User: The target is a ricin B lectin domain-containing protein from Mycena.

Target sequence: MQLISNLSAAVTAATFLRILDFSKQNGFDLANGGCTDLTPVQSFAVAPVLNQRWTMTGGPTVFNIVSTCNTFLTYPGAQSGAIALRSQATTRSTATNWTVSLVNPAVSTGPWTIIDAVTNTALTSWDRHPDSALPDAPITLEERNATDTRQQFWFATF

Starting minibinder: MKIKFTEEELKVLKKYFRPRIDHLIARLEDPEFDVDDPYFIATLNAMAKIFGAPELHDLIKGFEEGILTKEEVKEKAKELLEELKKEI

Predicted structure:
Amino acid sequence: MQLISNLSAAVTAATFLRILDFSKQNGFDLANGGCTDLTPVQSFAVAPVLNQRWTMTGGPTVFNIVSTCNTFLTYPGAQSGAIALRSQATTRSTATNWTVSLVNPAVSTGPWTIIDAVTNTALTSWDRHPDSALPDAPITLEERNATDTRQQFWFATF
Amino acid sequence: MKIKFTEEELKVLKKYFRPRIDHLIARLEDPEFDVDDPYFIATLNAMAKIFGAPELHDLIKGFEEGILTKEEVKEKAKELLEELKKEI
């Protein structure tokens, strides 16, 4: 697993990616590999499964993020101007624009923020709660907080 | 607010989101559970957005602003989550 240091180059090469939380122990996971609208994109322990394989299109700073189902990372109602704050990440058949930026521009490997280009809200990953019987945690859109490592991600080769 | 879901969307809601609602309700019935848990608050807010249930969002906002007590949040959150289960 190798950290990406040039997203535009990875897009041009059609590189398959993981999107990892700050700890690198969890990644963006398409729940059960579902291809239907509203399928959750969740925080799940890193595993060698296509549910955790992503590609990107666009650039150099605004991207679409594409699942193994060729569906797009989004949140409910994004296409209709819904309020993003506190929404859970899902997938849908139409694209949503994400502004992807280095936390520290001097460190090209990351971490990165992933921001809804329309509402300026940040994707935020949660750890699985220790008291939860559920195997996953939500990924939500929250107010930007530059010191919140839950809003800081790594792109790596799949 | 009533949200209409397609048949396919209802399958997703029932498969993936209803177990989260069941878990939240079970946690709220535990007298030792602390509703000030950031994971609980984030999950409740996410459910409010998915189901278009602004009452859940307002509940958490009231708690964060000090308008509602922990006990009021527990009682109201359970009632609202039970109602949401009926929609799916």
């Amino acid at each position: 697993m190798q950290l990406i240091s040039n997203l535009s180059a990875a897009v041009t090469a059609a590189t398959f990616l993981r999107i990892l939380d700050f700890s690198k122990q969890n990644g963006f996971d398409l729940a059960n590999g579902g291809c239907t609208d509203l399928t959750p994109v969740q925080s799940f322990a890193v595993a060698p499964v296509l549910n955790q394989r992503w590609t990107m299109t666009g650039g150099p700073t605004v991207f679409n993020i594409v699942s193994t189902c060729n569906t797009f990372l989004t949140y409910p109602g994004a296409q209709s101007g819904a309020i993003a704050l506190r929404s859970q990440a899902t997938t849908r058949s139409t694209a949503t624009n994400w502004t992807v930026s280095l936390v520290n521009p001097a460190v090209s490997t990351g971490p990165w923020t992933i921001i809804d280009a329309v509402t300026n809200t940040a994707l935020t990953s949660w750890d699985r709660h220790p008291d939860s019987a559920l195997p996953d945690a939500p990924i939500t859109l929250e107010e930007r907080n530059a010191t919140d490592t839950r809003q800081q991600f790594w792109f790596a080769t799949f | 607010m009533k949200i209409k879901f397609t048949e396919e969307e209802l399958k997703v809601l029932k498969k993936y989101f209803r177990p989260r609602i069941d878990h939240l309700i079970a946690r709220l019935e535990d007298p030792e559970f602390d509703v000030d848990d950031p994971y609980f608050i984030a999950t409740l807010n996410a459910m409010a957005k998915i189901f278009g249930a602004p009452e859940l969002h307002d509940l958490i906002k009231g708690f964060e602003e000090g308008i509602l007590t922990k006990e009021e949040v527990k009682e109201k959150a359970k009632e609202l989550l039970e109602e949401l289960k009926k929609e799916i």

All structures and binding outcomes here are computed predictions, not measurements.

How does F5L+F17L alter the interaction? Binder Phe5 rests on target Leu38, and binder Phe17 on target Pro40 and Gln88.

Reply: The predicted interaction is diminished, so the starting design remains the parent, the best design so far. The mutant has no reliable bound pose. Leucine may cover less surface than the aromatic rings, but neither edit can be blamed individually.

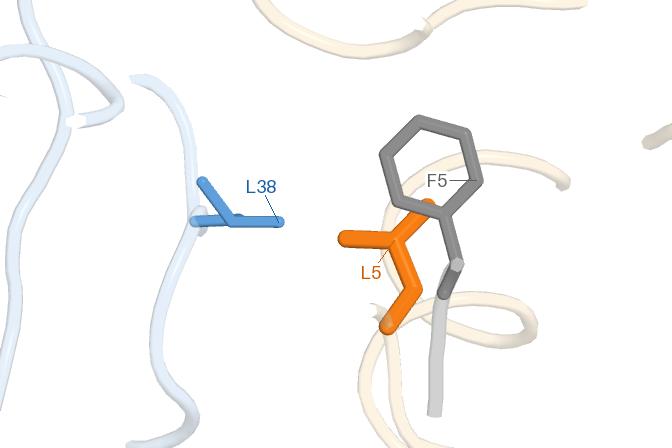
F5L beside target Leu38, with the old side chain gray, the new one orange and target residues blue. Here and below, any dashes link polar atoms that lie close in one sampled model; the text counts only contacts that most of the models share.

User: Which way does affinity move with Y16K+F17Q+A42G? Binder Tyr16 touches target Ala31, Asn32 and Pro40, Phe17 meets target Pro40 and Gln88, and Ala42 lies against target Trp126.

Reply: Downward, by prediction, and the parent stays. No convincing complex emerges. Exchanging rings for flexible polar chains probably costs packing, and glycine may also loosen helix 2.

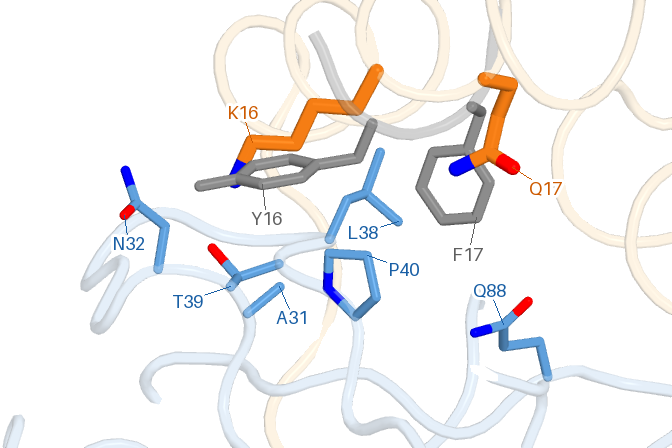
Y16K+F17Q, overlaid on the parent's pose, near target Ala31, Asn32, Pro40 and Gln88.

User: Does R20H lose or gain affinity? Binder Arg20, in helix 1, lies along target Leu134 and forms a salt bridge with target Asp136.

Reply: It is predicted to lose affinity and is dropped. Its placement is uncertain, but histidine, shorter and mostly neutral, plausibly lacks the reach and charge that suit this spot.

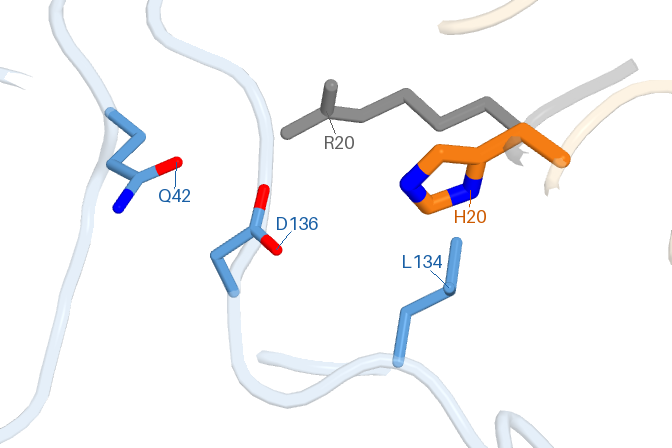
R20H, overlaid on the parent's pose, with target Gln42, Leu134 and Asp136.

User: How does H23T+R27M+A46S compare with the parent? Binder His23 touches target Ser132 and Leu134, Arg27 pairs with target Asp131, and Ala46 grazes target Arg86, Gln88 and Thr140.

Reply: It is predicted to bind far better and becomes the parent. Thr23 keeps histidine's partners, Met27 trades the salt bridge for packing against target His129 and Ser132, and Ser46 settles against target Gln88. Binder Phe33 and Tyr39 gain contacts with target His129 and Arg128, respectively, although binder Asp30 now nears the like-charged target Asp131. A closer fit along this target loop may explain the gain, which belongs to the edits as a group.

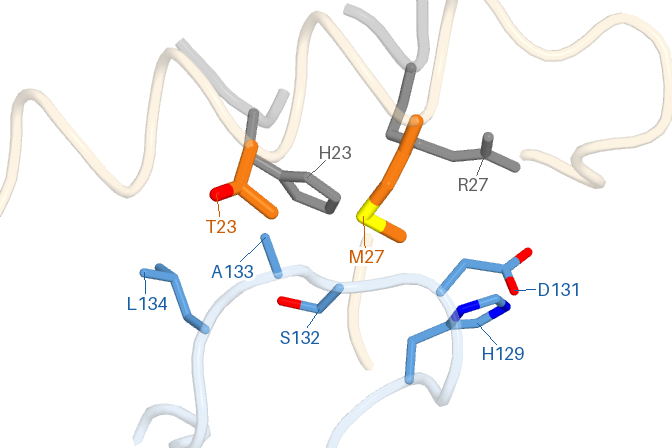
H23T+R27M against target His129, Asp131, Ser132 and Leu134.

User: Is F17W tolerated without loss of affinity? In this parent, Phe17 only brushes target Pro40 and Gln88.

Reply: No, predicted affinity falls sharply, and the parent stays. Trp17 contacts target Pro40, Gln88 and Thr90 and hydrogen-bonds to the backbone of target Leu38. However, binder Met27 leaves target Ser132, and binder Tyr39 leaves target Arg128. In these surroundings, the larger ring may gain local contacts at the expense of distant ones.

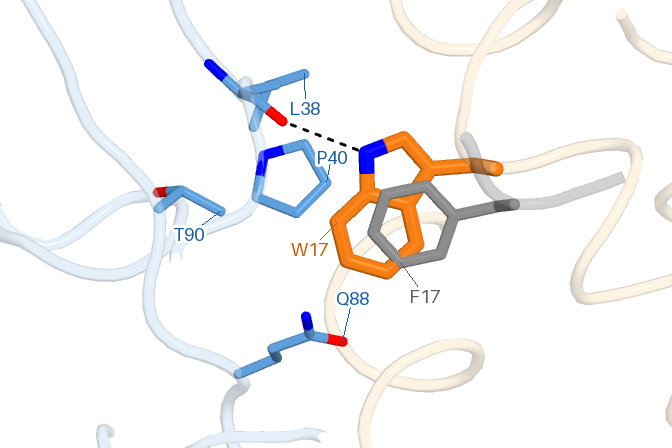
F17W among target Leu38, Pro40, Gln88 and Thr90.

User: What does V12R+F33I+D37K do to the interaction? Binder Val12 sits against target Leu38, while binder loop residues Phe33 and Asp37 touch target His129.

Reply: The modelled interaction is greatly diminished, and the edits are discarded. There is no dependable pose to inspect. Placing a charge beside the target's leucine could hurt, as could disturbing the packing around its histidine.

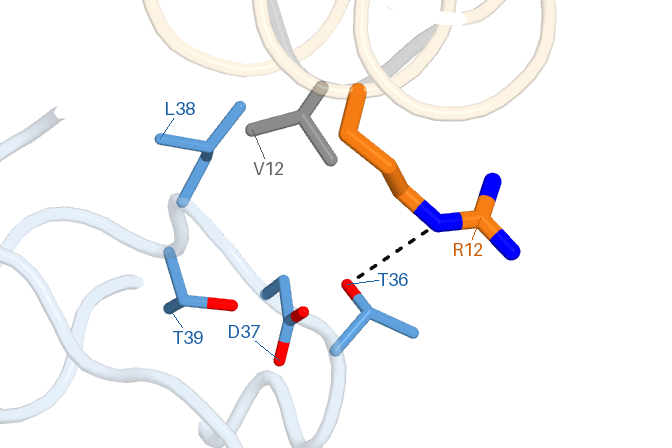
V12R near target Thr36, Asp37, Leu38 and Thr39.

User: Where does affinity go with T23Y+D37L? Binder Thr23 contacts target Ser132 and Leu134, and binder Asp37 contacts target His129.

Reply: Steeply downward in the prediction, so the parent stands. The mutant cannot be placed reliably. Tyrosine may be too bulky against this target loop, though its effect cannot be separated from that of losing the aspartate.

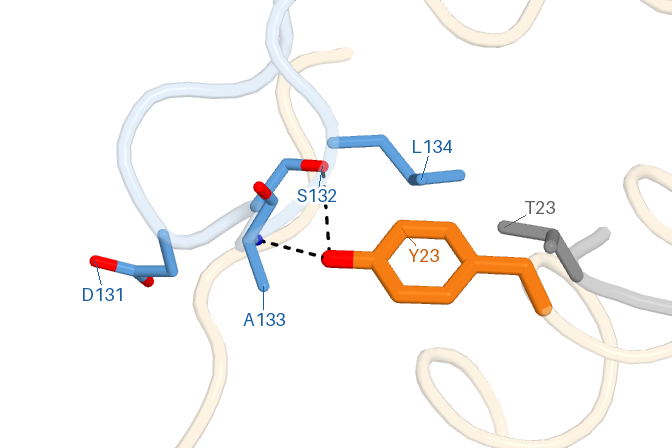
T23Y beside target Asp131, Ser132, Ala133 and Leu134.

User: Does E7P+G52D gain or lose affinity? Neither binder Glu7, in helix 1, nor Gly52, in a loop, has steady contact with the target.

Reply: It gains predicted affinity and becomes the parent. Neither new residue touches the target consistently, and binder Ser46 eases away from target Gln88. The contacts do not explain the improvement.

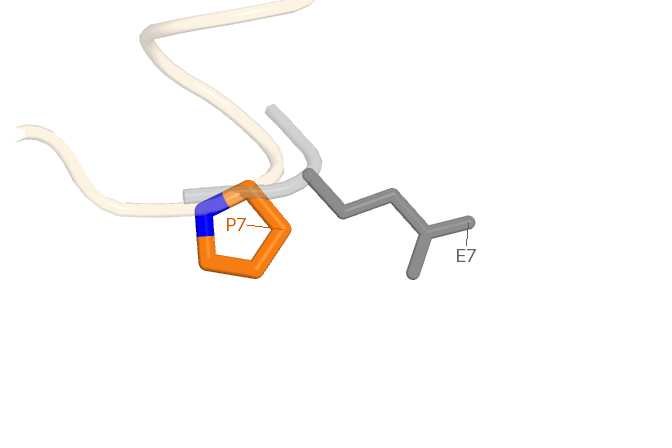
E7P, with no target residue near enough to draw.

User: How does F17W+E83K bind compared with this parent? Binder Phe17 skims target Pro40 and Gln88, and Glu83, in the binder's helix 4, has no lasting target contact.

Reply: It is predicted to bind far worse and is dropped. Trp17 leans on target Gln88, while Lys83 finds no partner. Binder Arg20 gains a salt bridge to target Asp136, and binder Lys49 a hydrogen bond to target Ser87. Yet binder Thr23 loses target Leu134, and target Ser132 loses its packing with binder Met27 and its hydrogen bond with binder Tyr39. Loosening along that loop may again outweigh the gains.

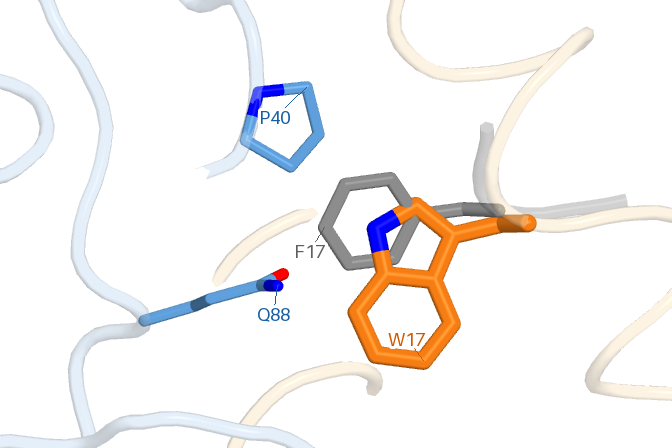
F17W with target Pro40 and Gln88.

User: Is M47A+E83K tolerated? Neither binder Met47, in helix 2, nor Glu83 steadily touches the target.

Reply: No, much of the computed affinity is lost, and the parent is retained. No trustworthy pose results, so contacts offer no explanation. An effect on the binder's own fold is possible.

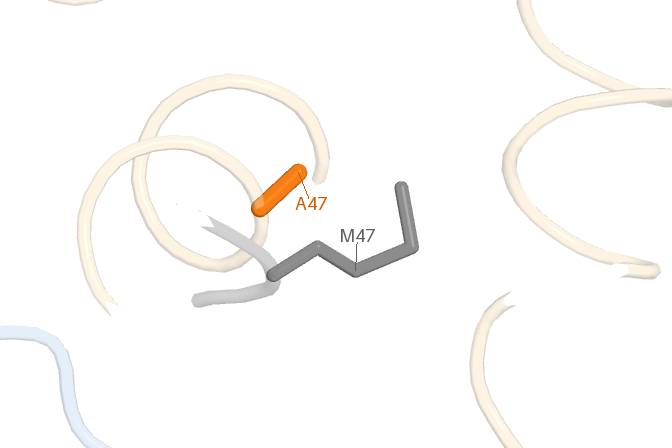
M47A, with no target residue close enough to show.

User: How does F17W+S46A+M47A alter the interaction? Binder Phe17 lightly touches target Pro40 and Gln88, Ser46 grazes target Arg86, Gln88 and Thr140, and Met47 has no steady target partner.

Reply: It leaves the predicted interaction about as strong, so the parent stays. Trp17 hydrogen-bonds to target Gln88, Ala46 keeps serine's faint contacts, and Ala47 makes no steady ones. Binder Arg20 gains the salt bridge to target Asp136, while binder Met27 loses target Ser132. The smaller residues in helix 2 might make room for tryptophan, which would explain why it is tolerated here.

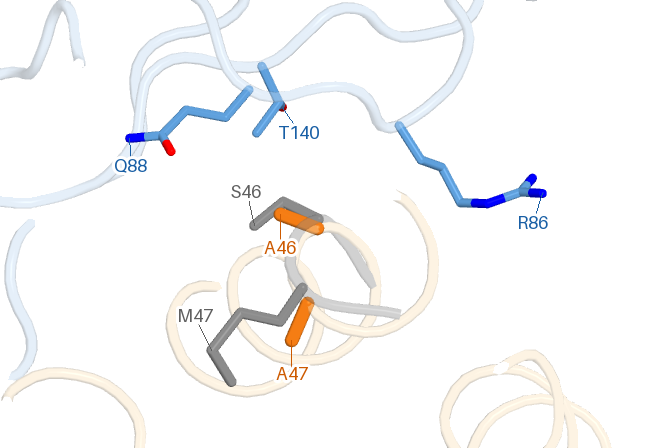
S46A+M47A with target Arg86, Gln88 and Thr140.

User: Which direction does affinity take with R20H on the current parent? Binder Arg20 now hydrogen-bonds to target Gln42 and Gln88 and rests on target Leu134.

Reply: Sharply downward, as modelled, and the edit is dropped again. His20 keeps target Leu134 and hydrogen-bonds to target Asp136, but loses the glutamines. Elsewhere, binder Tyr16 switches its hydrogen bond from target Ala31 to Asp136, and binder Ile50 gains target Gln88, while binder Val12 and Met27 lose target Leu38 and Ser132, respectively. Arginine's length and branched hydrogen-bond donors probably serve this polar patch better.

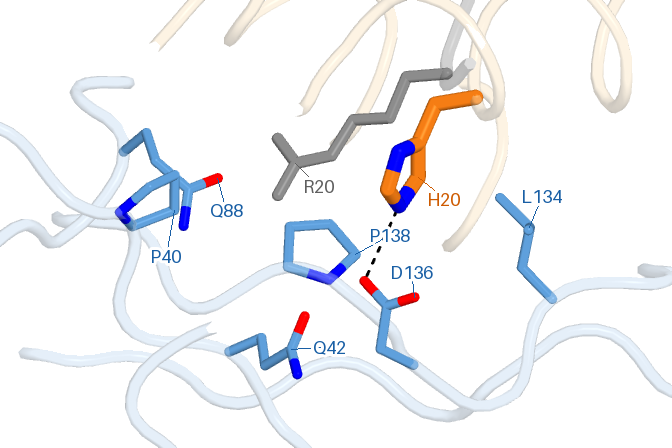
R20H among target Gln42, Gln88, Leu134 and Asp136.

User: Does Y16L+D37E lose or gain affinity? Binder Tyr16 lies against target Ala31 and Pro40 and hydrogen-bonds to that alanine's backbone. Binder Asp37 touches target His129.

Reply: It is expected to lose a great deal, so the parent remains. No bound arrangement is credible. Leucine lacks both tyrosine's ring and its hydroxyl, a likely cost, although the longer glutamate could contribute.

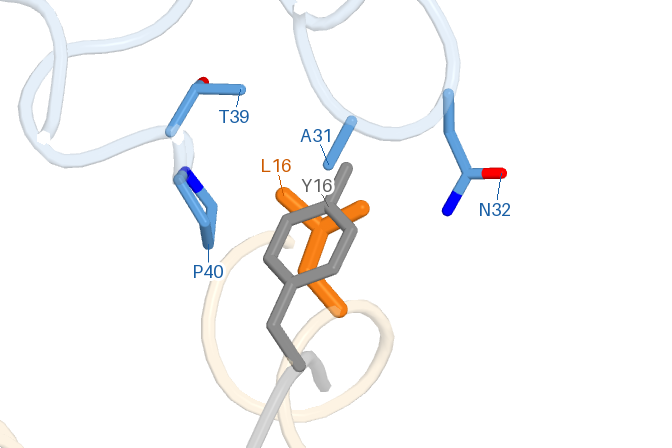
Y16L near target Ala31, Asn32, Thr39 and Pro40.

User: After S46A+P54E, how does binding compare with the parent's? Binder Ser46 just reaches target Arg86, Gln88 and Thr140, and Pro54, in helix 3, makes no consistent target contact.

Reply: Predicted binding is comparable, and the parent is kept. Ala46 brushes the same residues, and Glu54 has no steady partner. Binder Tyr16 exchanges its hydrogen bond to target Ala31 for bonds to target Gln42 and Asp136, and binder Pro19 meets target Leu134. Binder Val12 leaves target Leu38, and binder Arg20 loses its bond to target Gln88. These shifts may cancel out, and the serine hydroxyl seems dispensable.

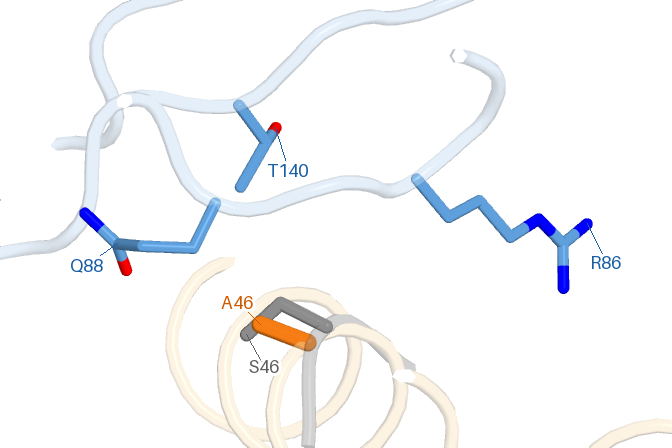
S46A beside target Arg86, Gln88 and Thr140.

User: Can the binder take F5V+Y16E without losing affinity? Its Phe5 covers target Leu38, and its Tyr16 packs with target Ala31 and Pro40 while bonding to the alanine's backbone.

Reply: No, the predicted loss is large, and neither edit is kept. The mutant finds no well-defined pose. Stripping aromatic surface and introducing a charge probably suits these nonpolar target residues poorly.

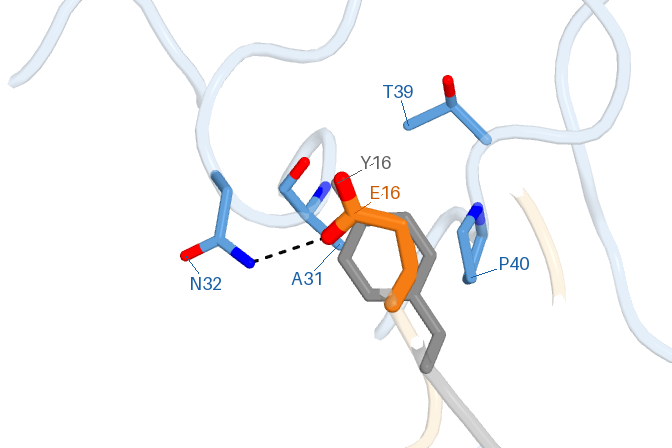
Y16E near target Ala31, Asn32, Thr39 and Pro40.

User: How does K49L change the interaction? Binder Lys49, in helix 2, hydrogen-bonds to the backbone of target Ile83 and Leu85 and lies against target Arg86 and Ser87.

Reply: The predicted interaction is enhanced, and this mutant becomes the parent. Leu49 nestles against target Ile83 and Ser87. The binder's N-terminus also engages: Met1 and Ile3 reach target Ile83, and the Lys4 backbone hydrogen-bonds to target Ser80. Binder Val12 loses target Leu38, and binder Tyr16 and Arg20 lose bonds to target Ala31 and Gln42, respectively. A hydrophobic cluster around target Ile83 likely outweighs those losses, and removing a positive charge beside target Arg86 may help.

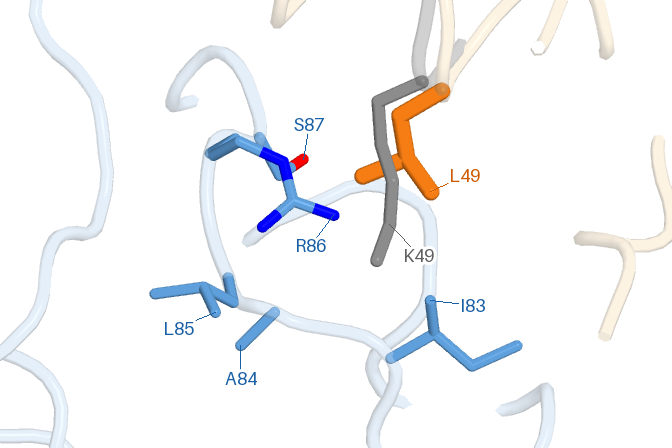
K49L against target Ile83, Leu85, Arg86 and Ser87.

User: Which way does F33I+Y39W move affinity? Binder Phe33 touches target His129. Binder Tyr39 sits among target Arg128, His129, Ser132, Ala137 and Pro138, hydrogen-bonding to the serine.

Reply: Far downward, by prediction, so the parent holds. Ile33 only skims target His129 and Asp131, and Trp39 keeps tyrosine's neighbours without the hydrogen bond. Binder Thr23 regains target Leu134, but binder Ile3 loses target Gly77 and Ile83, and binder Lys4 its bond to target Ser80. A poorer fit around target His129 may unsettle the N-terminus too, with either edit possibly responsible.

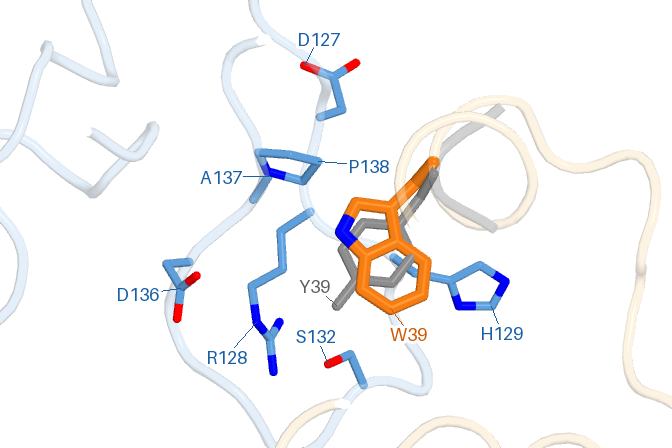
Y39W among target Arg128, His129, Ser132, Ala137 and Pro138.

User: Does D30E gain or lose affinity? Binder Asp30 sits in a loop near the similarly negative target Asp131.

Reply: Neither gain nor loss is evident in the prediction, and the parent stays. Glu30 has no steady target contact, which suggests that the original repulsion costs little.

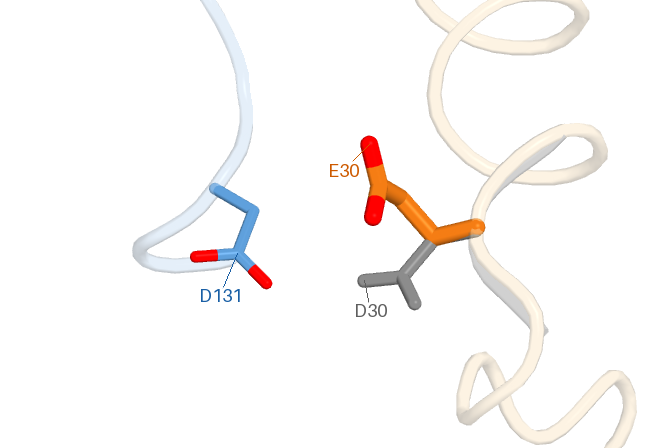
D30E near target Asp131.

User: Which design is best overall, and what does this target want from a binder?

Reply: The best carries E7P+H23T+R27M+A46S+K49L+G52D. It has a confidently modelled interface and is predicted to bind far better than the starting design.

Its sequence: MKIKFTPEELKVLKKYFRPRIDTLIAMLEDPEFDVDDPYFIATLNSMALIFDAPELHDLIKGFEEGILTKEEVKEKAKELLEELKKEI

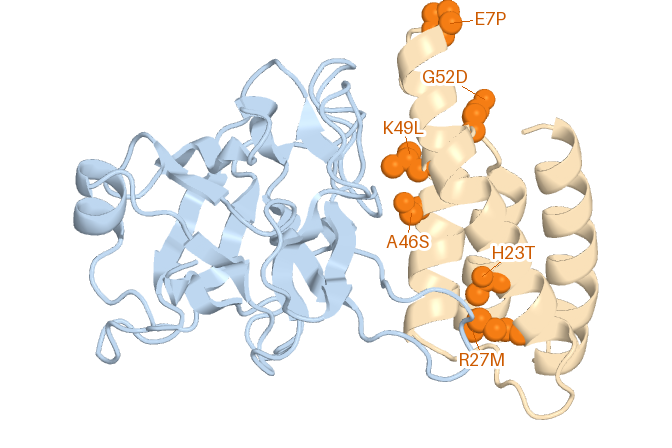
The whole final complex, with the target pale blue, the binder pale orange and side chains that differ from the start as orange spheres.

The predictions favor aromatic side chains at binder positions 5 and 16: phenylalanine against target Leu38 and Pro76, and tyrosine against target Ala31 and Pro40, with hydrogen bonds to target Gln42 and Asp136. At position 20 they favor a long, positive arginine that lies along target Leu134 and pairs with Asp136.

Along the target loop bearing His129 and Ser132, the favored binder set is a small Thr23, an uncharged Met27, an aromatic Phe33, the original Asp37 and a hydrogen-bonding Tyr39, though none is tested alone. Binder Ala42 rests on target Trp126. Position 49 does better with hydrophobic leucine than with lysine, joining binder Met1 and Ile3 around target Ile83. Position 46 appears to accept serine or alanine, and Pro7 with Asp52 helps for no evident reason.

The predictions disfavor histidine at 20, combinations that remove the rings at 5, 16 or 33, and tryptophan at 17 unless S46A+M47A accompanies it. Added bulk at 23 or 39 and lysine at 83 are also suspect, although they appear only alongside other edits.